A binder for this site on the DUF1027 domain-containing protein from Bacillales had to meet two kinds of chemistry at once. Aromatic and aliphatic side chains offered surface to bury, but among them lay amides and charged groups, which are costly to strip of water unless they find new partners.

The target sequence: MIKVGDKYFEMIEQYRDCFDEEQFANRYSEILDKYDFVVGDFGYEQLRLKGFYKDSNKKVEISKRFATIQDYLLEYCNFGCAYFILRRIPERELKKLRAQEEIEANASDKLHDVKIAPSLPSDQKQKDS

The starting binder, an 81-residue miniprotein that met the target with three strands: QEISYRIVSASISFAFDPEYDEYIVFLNMTVEPEDGSEMYFFLREFYPREALESEEGVREVVREMMREMFRKIREKLEALQ

Predicted starting complex, target first:
């Protein structure tokens, strides 16, 4: 879990092991607080941060949604430029994650035998085999 | 064990990287497990140029990317239990 000020982030993806917490904190601006995701890239030599909203936010431009991050990277990533994708963790999730973080710090394993008996949407279903 | 979720959105993109003579392939997915939360996944892989020169190659790359994505989703959901 990554902390900047009173905000916490989880790493969604990192290319070329480029994330540095101090560098991110130095570049972070409160104008990014409104976004659900922060993408950092090095397409212009220095770390650049850009905010994105979750896909379910239909009130914002499509170009500002999570699904378009790869289009942004393709346009601005100078072939193999390093980047990372962070998700801001909402407060309600932070309480859950702090409890789970303590458990994970004491144990290396995940639970593998939990069954989720879904109330399936009529148009979607997936099972692992 | 059985894990269920709804795919909210999915997008795959291909780009050629001339420095390495390879394709970079992105797969981006948002899913909703039974509890109604949203989870976000991003996958990036590299493929040799020839892997994407045929329709069959493209389909195989897409299949492999999807298989890996479903594995990532399963691992994350199992870790949250």

All structures and changes in binding described here are predictions of a computational model, and none was observed experimentally. Each design was made from, and compared with, the best one so far, called the template. Substitutions always refer to the binder.

## Design 1: Positions 26 and 30

F26M + T30S altered the second strand, where Phe26 lay against the target's Gln70, Leu73, Leu74 and Tyr83, and Thr30 hydrogen-bonded to target Asp55. Predicted affinity rose, and this design became the template.

Met26 gave up Leu73 but kept the other partners and formed a backbone hydrogen bond with Gln70. Ser30 retained the bond to Asp55 and rested against it. A flexible methionine may have let the strand settle better than a rigid ring did, although the substitutions were not tested separately.

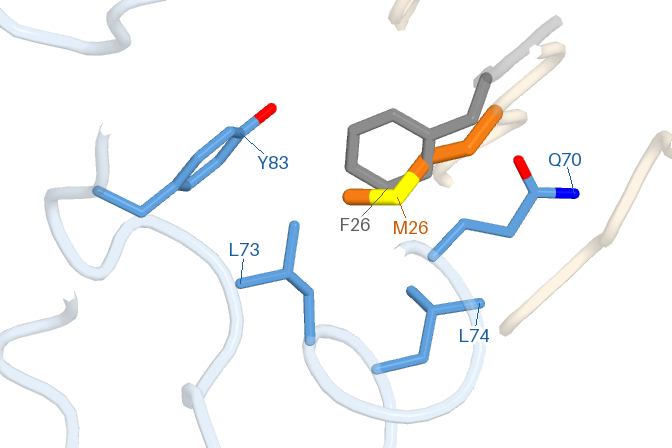
F26M beside target Gln70, Leu73, Leu74 and Tyr83, with the old side chain in gray, the new one in orange and target residues in blue. Dashes in these pictures mark polar contacts in a single prediction; the text counts only contacts that most of the models share.

## Design 2: Position 15

A15G removed a first-strand methyl group that touched target Leu74. The predicted affinity was higher, so the glycine was kept.

Gly15 only grazed Leu74, but binder Ser11 now met target Ala67 and hydrogen-bonded to its backbone. Removing the methyl probably allowed a closer fit farther along the strand.

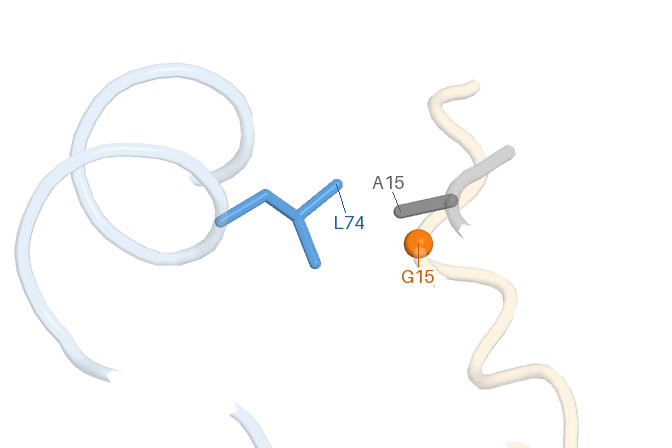
A15G next to target Leu74.

## Design 3: Amides and a phenol

F14Q + G15N + N28Q + F42Y touched all three strands. Phe14 and Gly15 had brushed target Leu74. Asn28 had hydrogen-bonded to target Gln70 and the backbone of Phe66 and Ala67, while Phe42 lay against target Glu13, Gln70 and Ile85. Predicted affinity fell sharply, and the template stood.

The complex could not be modelled reliably, leaving no new contacts to interpret. Crowding or burial of unpaired polar groups were possible causes.

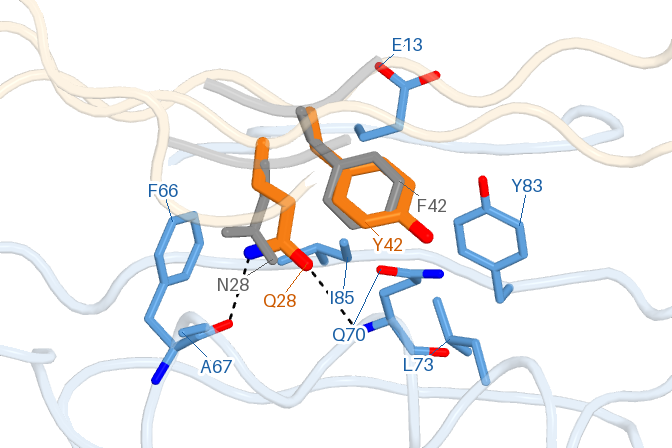
F42Y and N28Q with target Glu13, Phe66, Ala67, Gln70, Leu73, Tyr83 and Ile85.

## Design 4: Position 24

I24Y put an aromatic ring on the second strand, where isoleucine contacted target Phe79. This design had lower predicted affinity and was set aside.

Tyr24 reached both Phe79 and Leu74, and binder Tyr20 also met Phe79, but binder Met26 lost target Tyr83. The ring may have won contacts at the edge by disturbing the packing nearer the center.

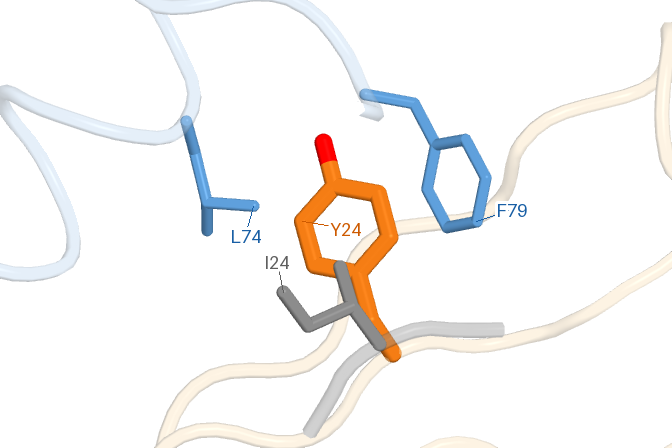
I24Y with target Leu74 and Phe79.

## Design 5: Position 16

F16Y added a hydroxyl to a first-strand ring that had only skimmed target Phe79. Predicted affinity was essentially unchanged, and the template was retained.

Tyr16 had no lasting partner on the target, suggesting that this position contributed little to recognition.

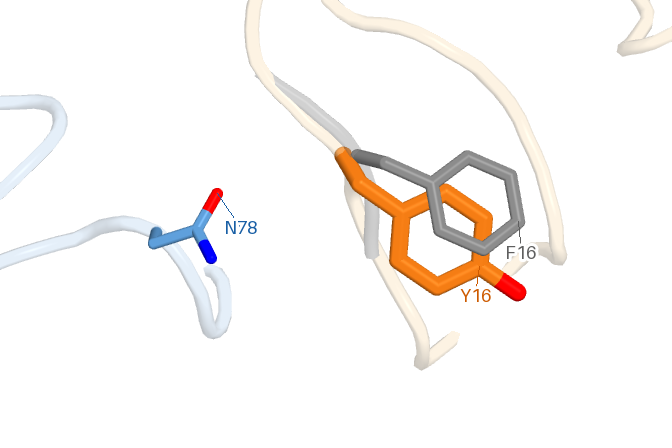
F16Y near target Asn78.

## Design 6: Along the second strand

In I24V + N28T + P33L, the outgoing Ile24 had touched target Phe79, and Asn28 had bonded to target Phe66, Ala67 and Gln70. Pro33 had no regular contact. The combination raised predicted affinity and supplied the next template.

Val24 still met Phe79, and Leu33 stayed clear of the target. Thr28 traded the bonds to the Phe66 and Ala67 backbone for closer engagement of Gln70. Binder Ser13 also bonded to Gln70 and binder Phe42 gained target Leu73, although the Ser11–Ala67 and Met26–Tyr83 contacts lapsed. Threonine combines a hydroxyl with a shape that favors strands, which may have helped, but its share could not be isolated.

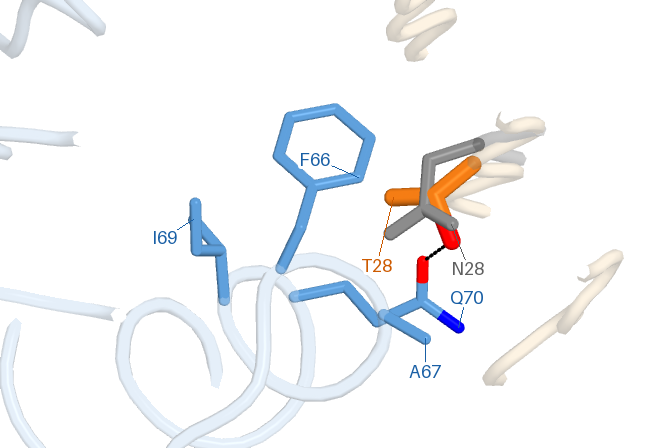
N28T among target Phe66, Ala67, Ile69 and Gln70.

## Design 7: Position 44

R44Y replaced a third-strand arginine that lay against target Tyr15 and Tyr83 and hydrogen-bonded to the latter. Predicted affinity dropped steeply, so the arginine stayed.

Tyr44 kept only Tyr15. Arginine can lie flat against aromatic rings while donating hydrogen bonds, and in the starting complex it had also formed a salt bridge with target Glu13. Tyrosine apparently could not reproduce that reach and charge.

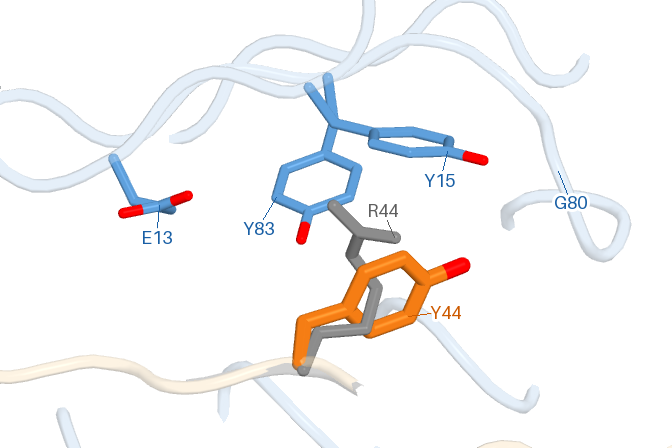
R44Y with target Glu13, Tyr15, Gly80 and Tyr83.

## Design 8: Nonpolar replacements

G15A + T28V + F46M + K76I changed Thr28, a hydrogen-bonding partner of target Gln70, and Phe46, which rested on target Tyr15. Gly15 and the helical Lys76 had only brushed target Leu74 and Glu10, respectively. Predicted affinity was lower, and none of these was carried forward.

The binder shifted on the target. Ala15 contacted Leu74, while Met46 and Ile76 had no persistent partners. Val28 fitted against Phe66, Ala67 and Gln70 without hydrogen bonds, and binder Ser11 lost its backbone bond to Gln70. Either the weaker polar network or the loss of the ring at 46 could have contributed.

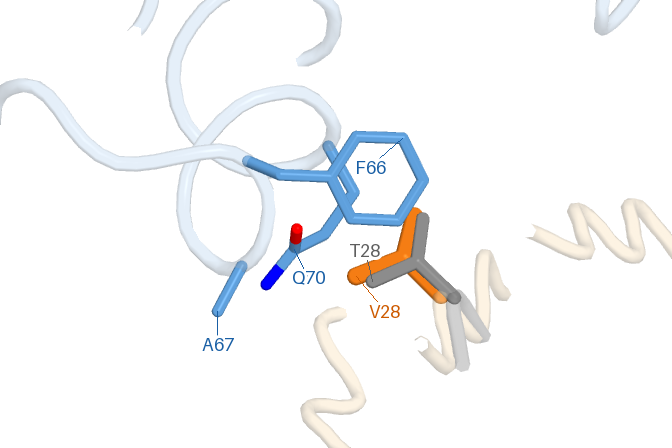
T28V with target Phe66, Ala67 and Gln70, the old binder superimposed on the new pose.

## Design 9: Positions 12, 23 and 38

I12V + Y23F + E38M included a third-strand glutamate that hydrogen-bonded to target Ser56. Ile12 had grazed target Gln70, and Tyr23 had no consistent contact. A large fall in predicted affinity left the template in place.

Val12 and Phe23 behaved like their predecessors, whereas Met38 lost Ser56 and merely brushed target Arg87. Binder Ser30 also loosened its contact with target Asp55. Removing the carboxylate from this polar loop was the likeliest cause, though it was not tested alone.

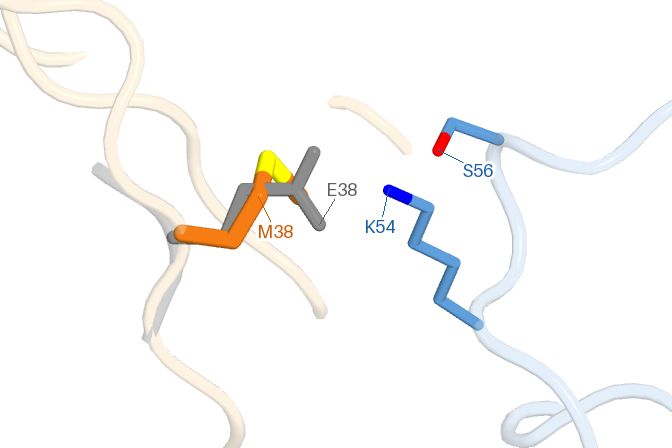
E38M near target Lys54 and Ser56.

## Design 10: Around the rim

With I12L + E22D + F46L + K76I, the ring of Phe46 on target Tyr15 was exchanged along with Ile12, Glu22 and Lys76, which lightly touched target Gln70, Phe79 and Glu10, respectively. Predicted affinity declined, and the design was dropped.

Leu12 remained marginal, and the other new residues made no stable contact. Binder Ser13 and Thr28 each lost a hydrogen bond to Gln70. As in design 8, losing the ring at 46 accompanied lower predicted affinity, but both designs also carried K76I.

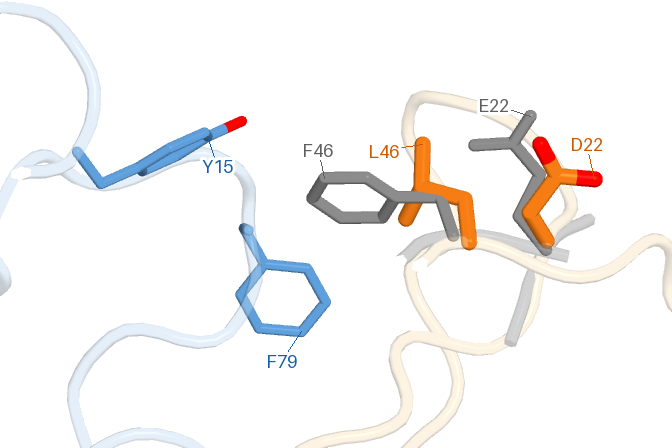
F46L and E22D with target Tyr15 and Phe79.

## Design 11: Position 9

S9A removed the hydroxyl from a first-strand serine lying against target Asp55. Predicted affinity held about level, and the template remained.

Ala9 made the same contact, so the hydroxyl appeared dispensable.

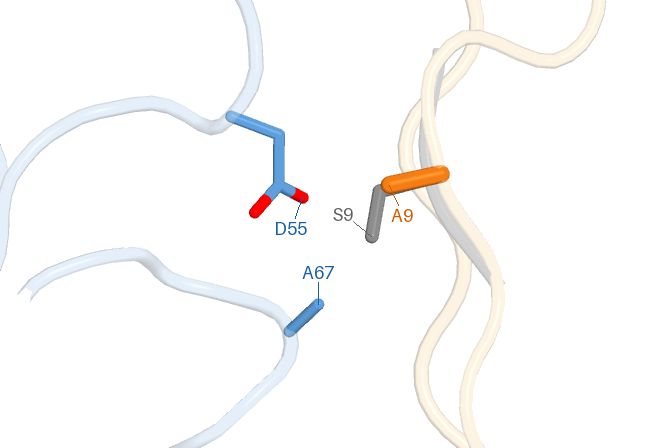
S9A with target Asp55 and Ala67, the old binder superimposed on the new pose.

## Design 12: The third-strand rings

M29K + Y40F + F42V altered Tyr40, seated against target Phe37, Lys54, Phe66 and Arg87, and Phe42, which spanned target Glu13, Gln70, Leu73, Tyr83 and Ile85. Met29 had only skimmed target Phe66. The result was lower predicted affinity, and the template was unchanged.

Lys29 and Phe40 preserved the earlier contacts. Val42 picked up Phe66 but lost Gln70, Leu73 and Tyr83, and backbone bonds from binder Ser11 and Thr28 to Gln70 disappeared. Valine was probably too small for this pocket, and a new salt bridge between binder Glu38 and target Lys54 did not make up the difference.

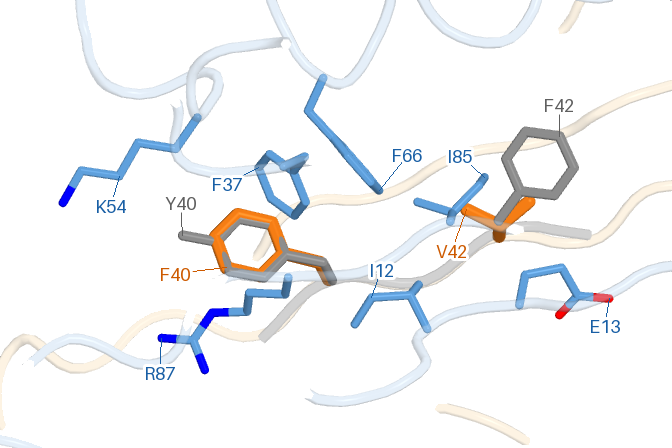
F42V and Y40F with target Ile12, Glu13, Phe37, Lys54, Phe66, Ile85 and Arg87.

## Design 13: Across the sheet

D17Y + V24A + T28Q + F42M replaced Asp17 and Val24 beside target Phe79, Thr28 against target Phe66 and Gln70, and Phe42 in its broad pocket. Predicted affinity was much lower, and the design was discarded.

The binding position moved. Tyr17 and Gln28 hydrogen-bonded to the target backbone, but Ala24 left Phe79, and Met42 touched only target Ile69 and Ile85. The added bonds seemingly could not offset poorer packing, although no single substitution could be blamed.

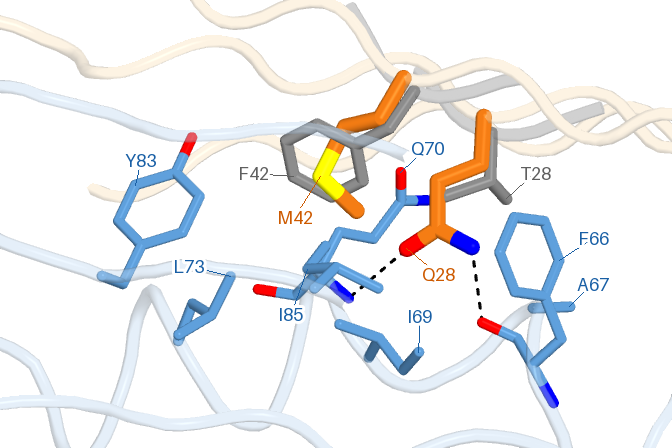
F42M and T28Q with target Phe66, Ala67, Ile69, Gln70, Leu73, Tyr83 and Ile85.

## Design 14: Positions 22, 24 and 46

Before E22K + V24I + F46W, Glu22 had brushed target Phe79, Val24 had rested on it, and Phe46 had met target Tyr15. Predicted affinity hardly moved, so the template was kept.

Lys22 had no regular partner, Ile24 turned to target Leu74, and Trp46 only grazed Tyr15. These edges appeared tolerant, unless opposing effects cancelled.

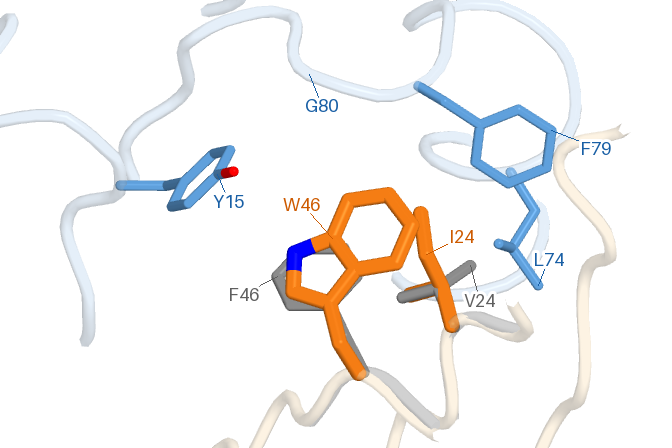
V24I and F46W with target Tyr15, Leu74, Phe79 and Gly80.

## Design 15: The first-strand serines

S11Q + S13G + Y20R + M39E replaced Ser11, hydrogen-bonded to target Gln70, and Ser13, bonded to target Gln70 and Asp71. Tyr20 and Met39 lacked lasting contacts. Predicted affinity rose, making this the template.

Gln11 still bonded to Gln70 and also lay against target Ala67, while Gly13 made a backbone bond with Gln70. Binder Met26 regained target Tyr83, and binder Thr28 exchanged its bonds to Gln70 for one to the Ala67 backbone. Arg20 and Glu39 stayed off the interface. A longer side chain at 11 and none at 13 may together have fitted the target helix better.

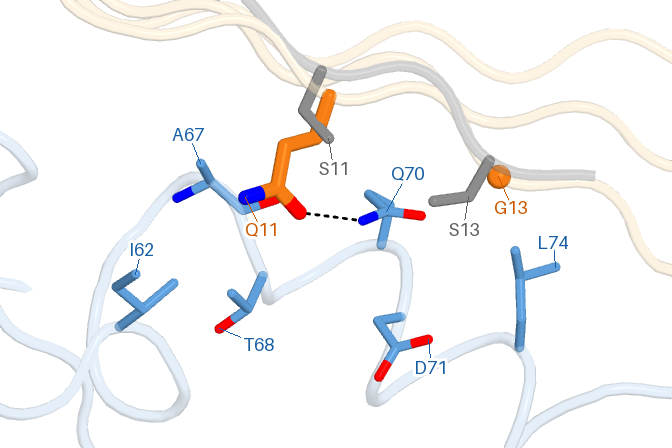
S11Q and S13G with target Ile62, Ala67, Thr68, Gln70, Asp71 and Leu74.

## Design 16: Positions 8, 9 and 52

V8I + S9A + L52V changed Val8, against target Asp55 and Ser56, Ser9, against Asp55, and Leu52, a helical residue with no regular target contact. Predicted affinity was higher, and all three were adopted.

Ile8 and Ala9 kept the same partners, Val52 gained none, and binder Gln11 added packing with target Thr68 and Gln70 and a hydrogen bond to Thr68. S9A alone had been neutral on an earlier template, which hinted at the other substitutions, but the contacts did not establish the cause.

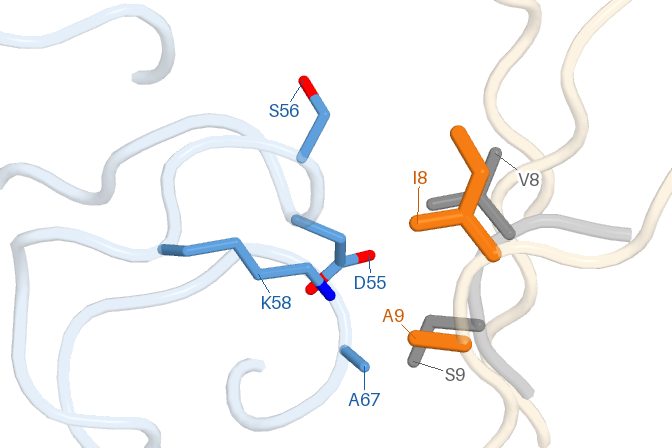
V8I and S9A with target Asp55, Ser56, Lys58 and Ala67.

## What the target asked of a binder

Design 16 was the best overall, with a confidently modelled interface and a predicted affinity far above that of the starting binder.

Its sequence: QEISYRIIAAQIGFGFDPERDEYVVMLTMSVELEDGSEEYFFLREFYPREAVESEEGVREVVREMMREMFRKIREKLEALQ

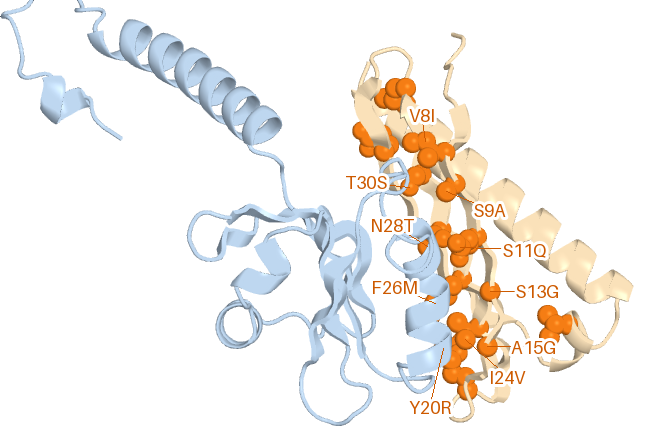
The whole final complex, with the target in pale blue, the binder in pale orange and side chains that differ from the start as orange spheres.

The predictions favored a close fit to the target helix around Gln70. On the binder, this meant glycine at 15, flexible Met26, and hydrogen bonding from Gln11, the Gly13 backbone and Thr28. Valine or isoleucine suited position 24 near target Phe79 and Leu74, while Ile8, Ala9 and Ser30 met the target's Asp55 loop.

On the third strand, they favored Glu38 for target Ser56, an aromatic ring at 40, phenylalanine in the pocket at 42, and Arg44 for target Glu13, Tyr15 and Tyr83. A ring at 46 beside target Tyr15 was a more tentative preference.

The clearest things to avoid were tyrosine at 24 or 44, each tested alone. Designs that removed the carboxylate at 38, replaced Phe42, or put valine or glutamine at 28 also had lower predicted affinity, though always alongside other substitutions.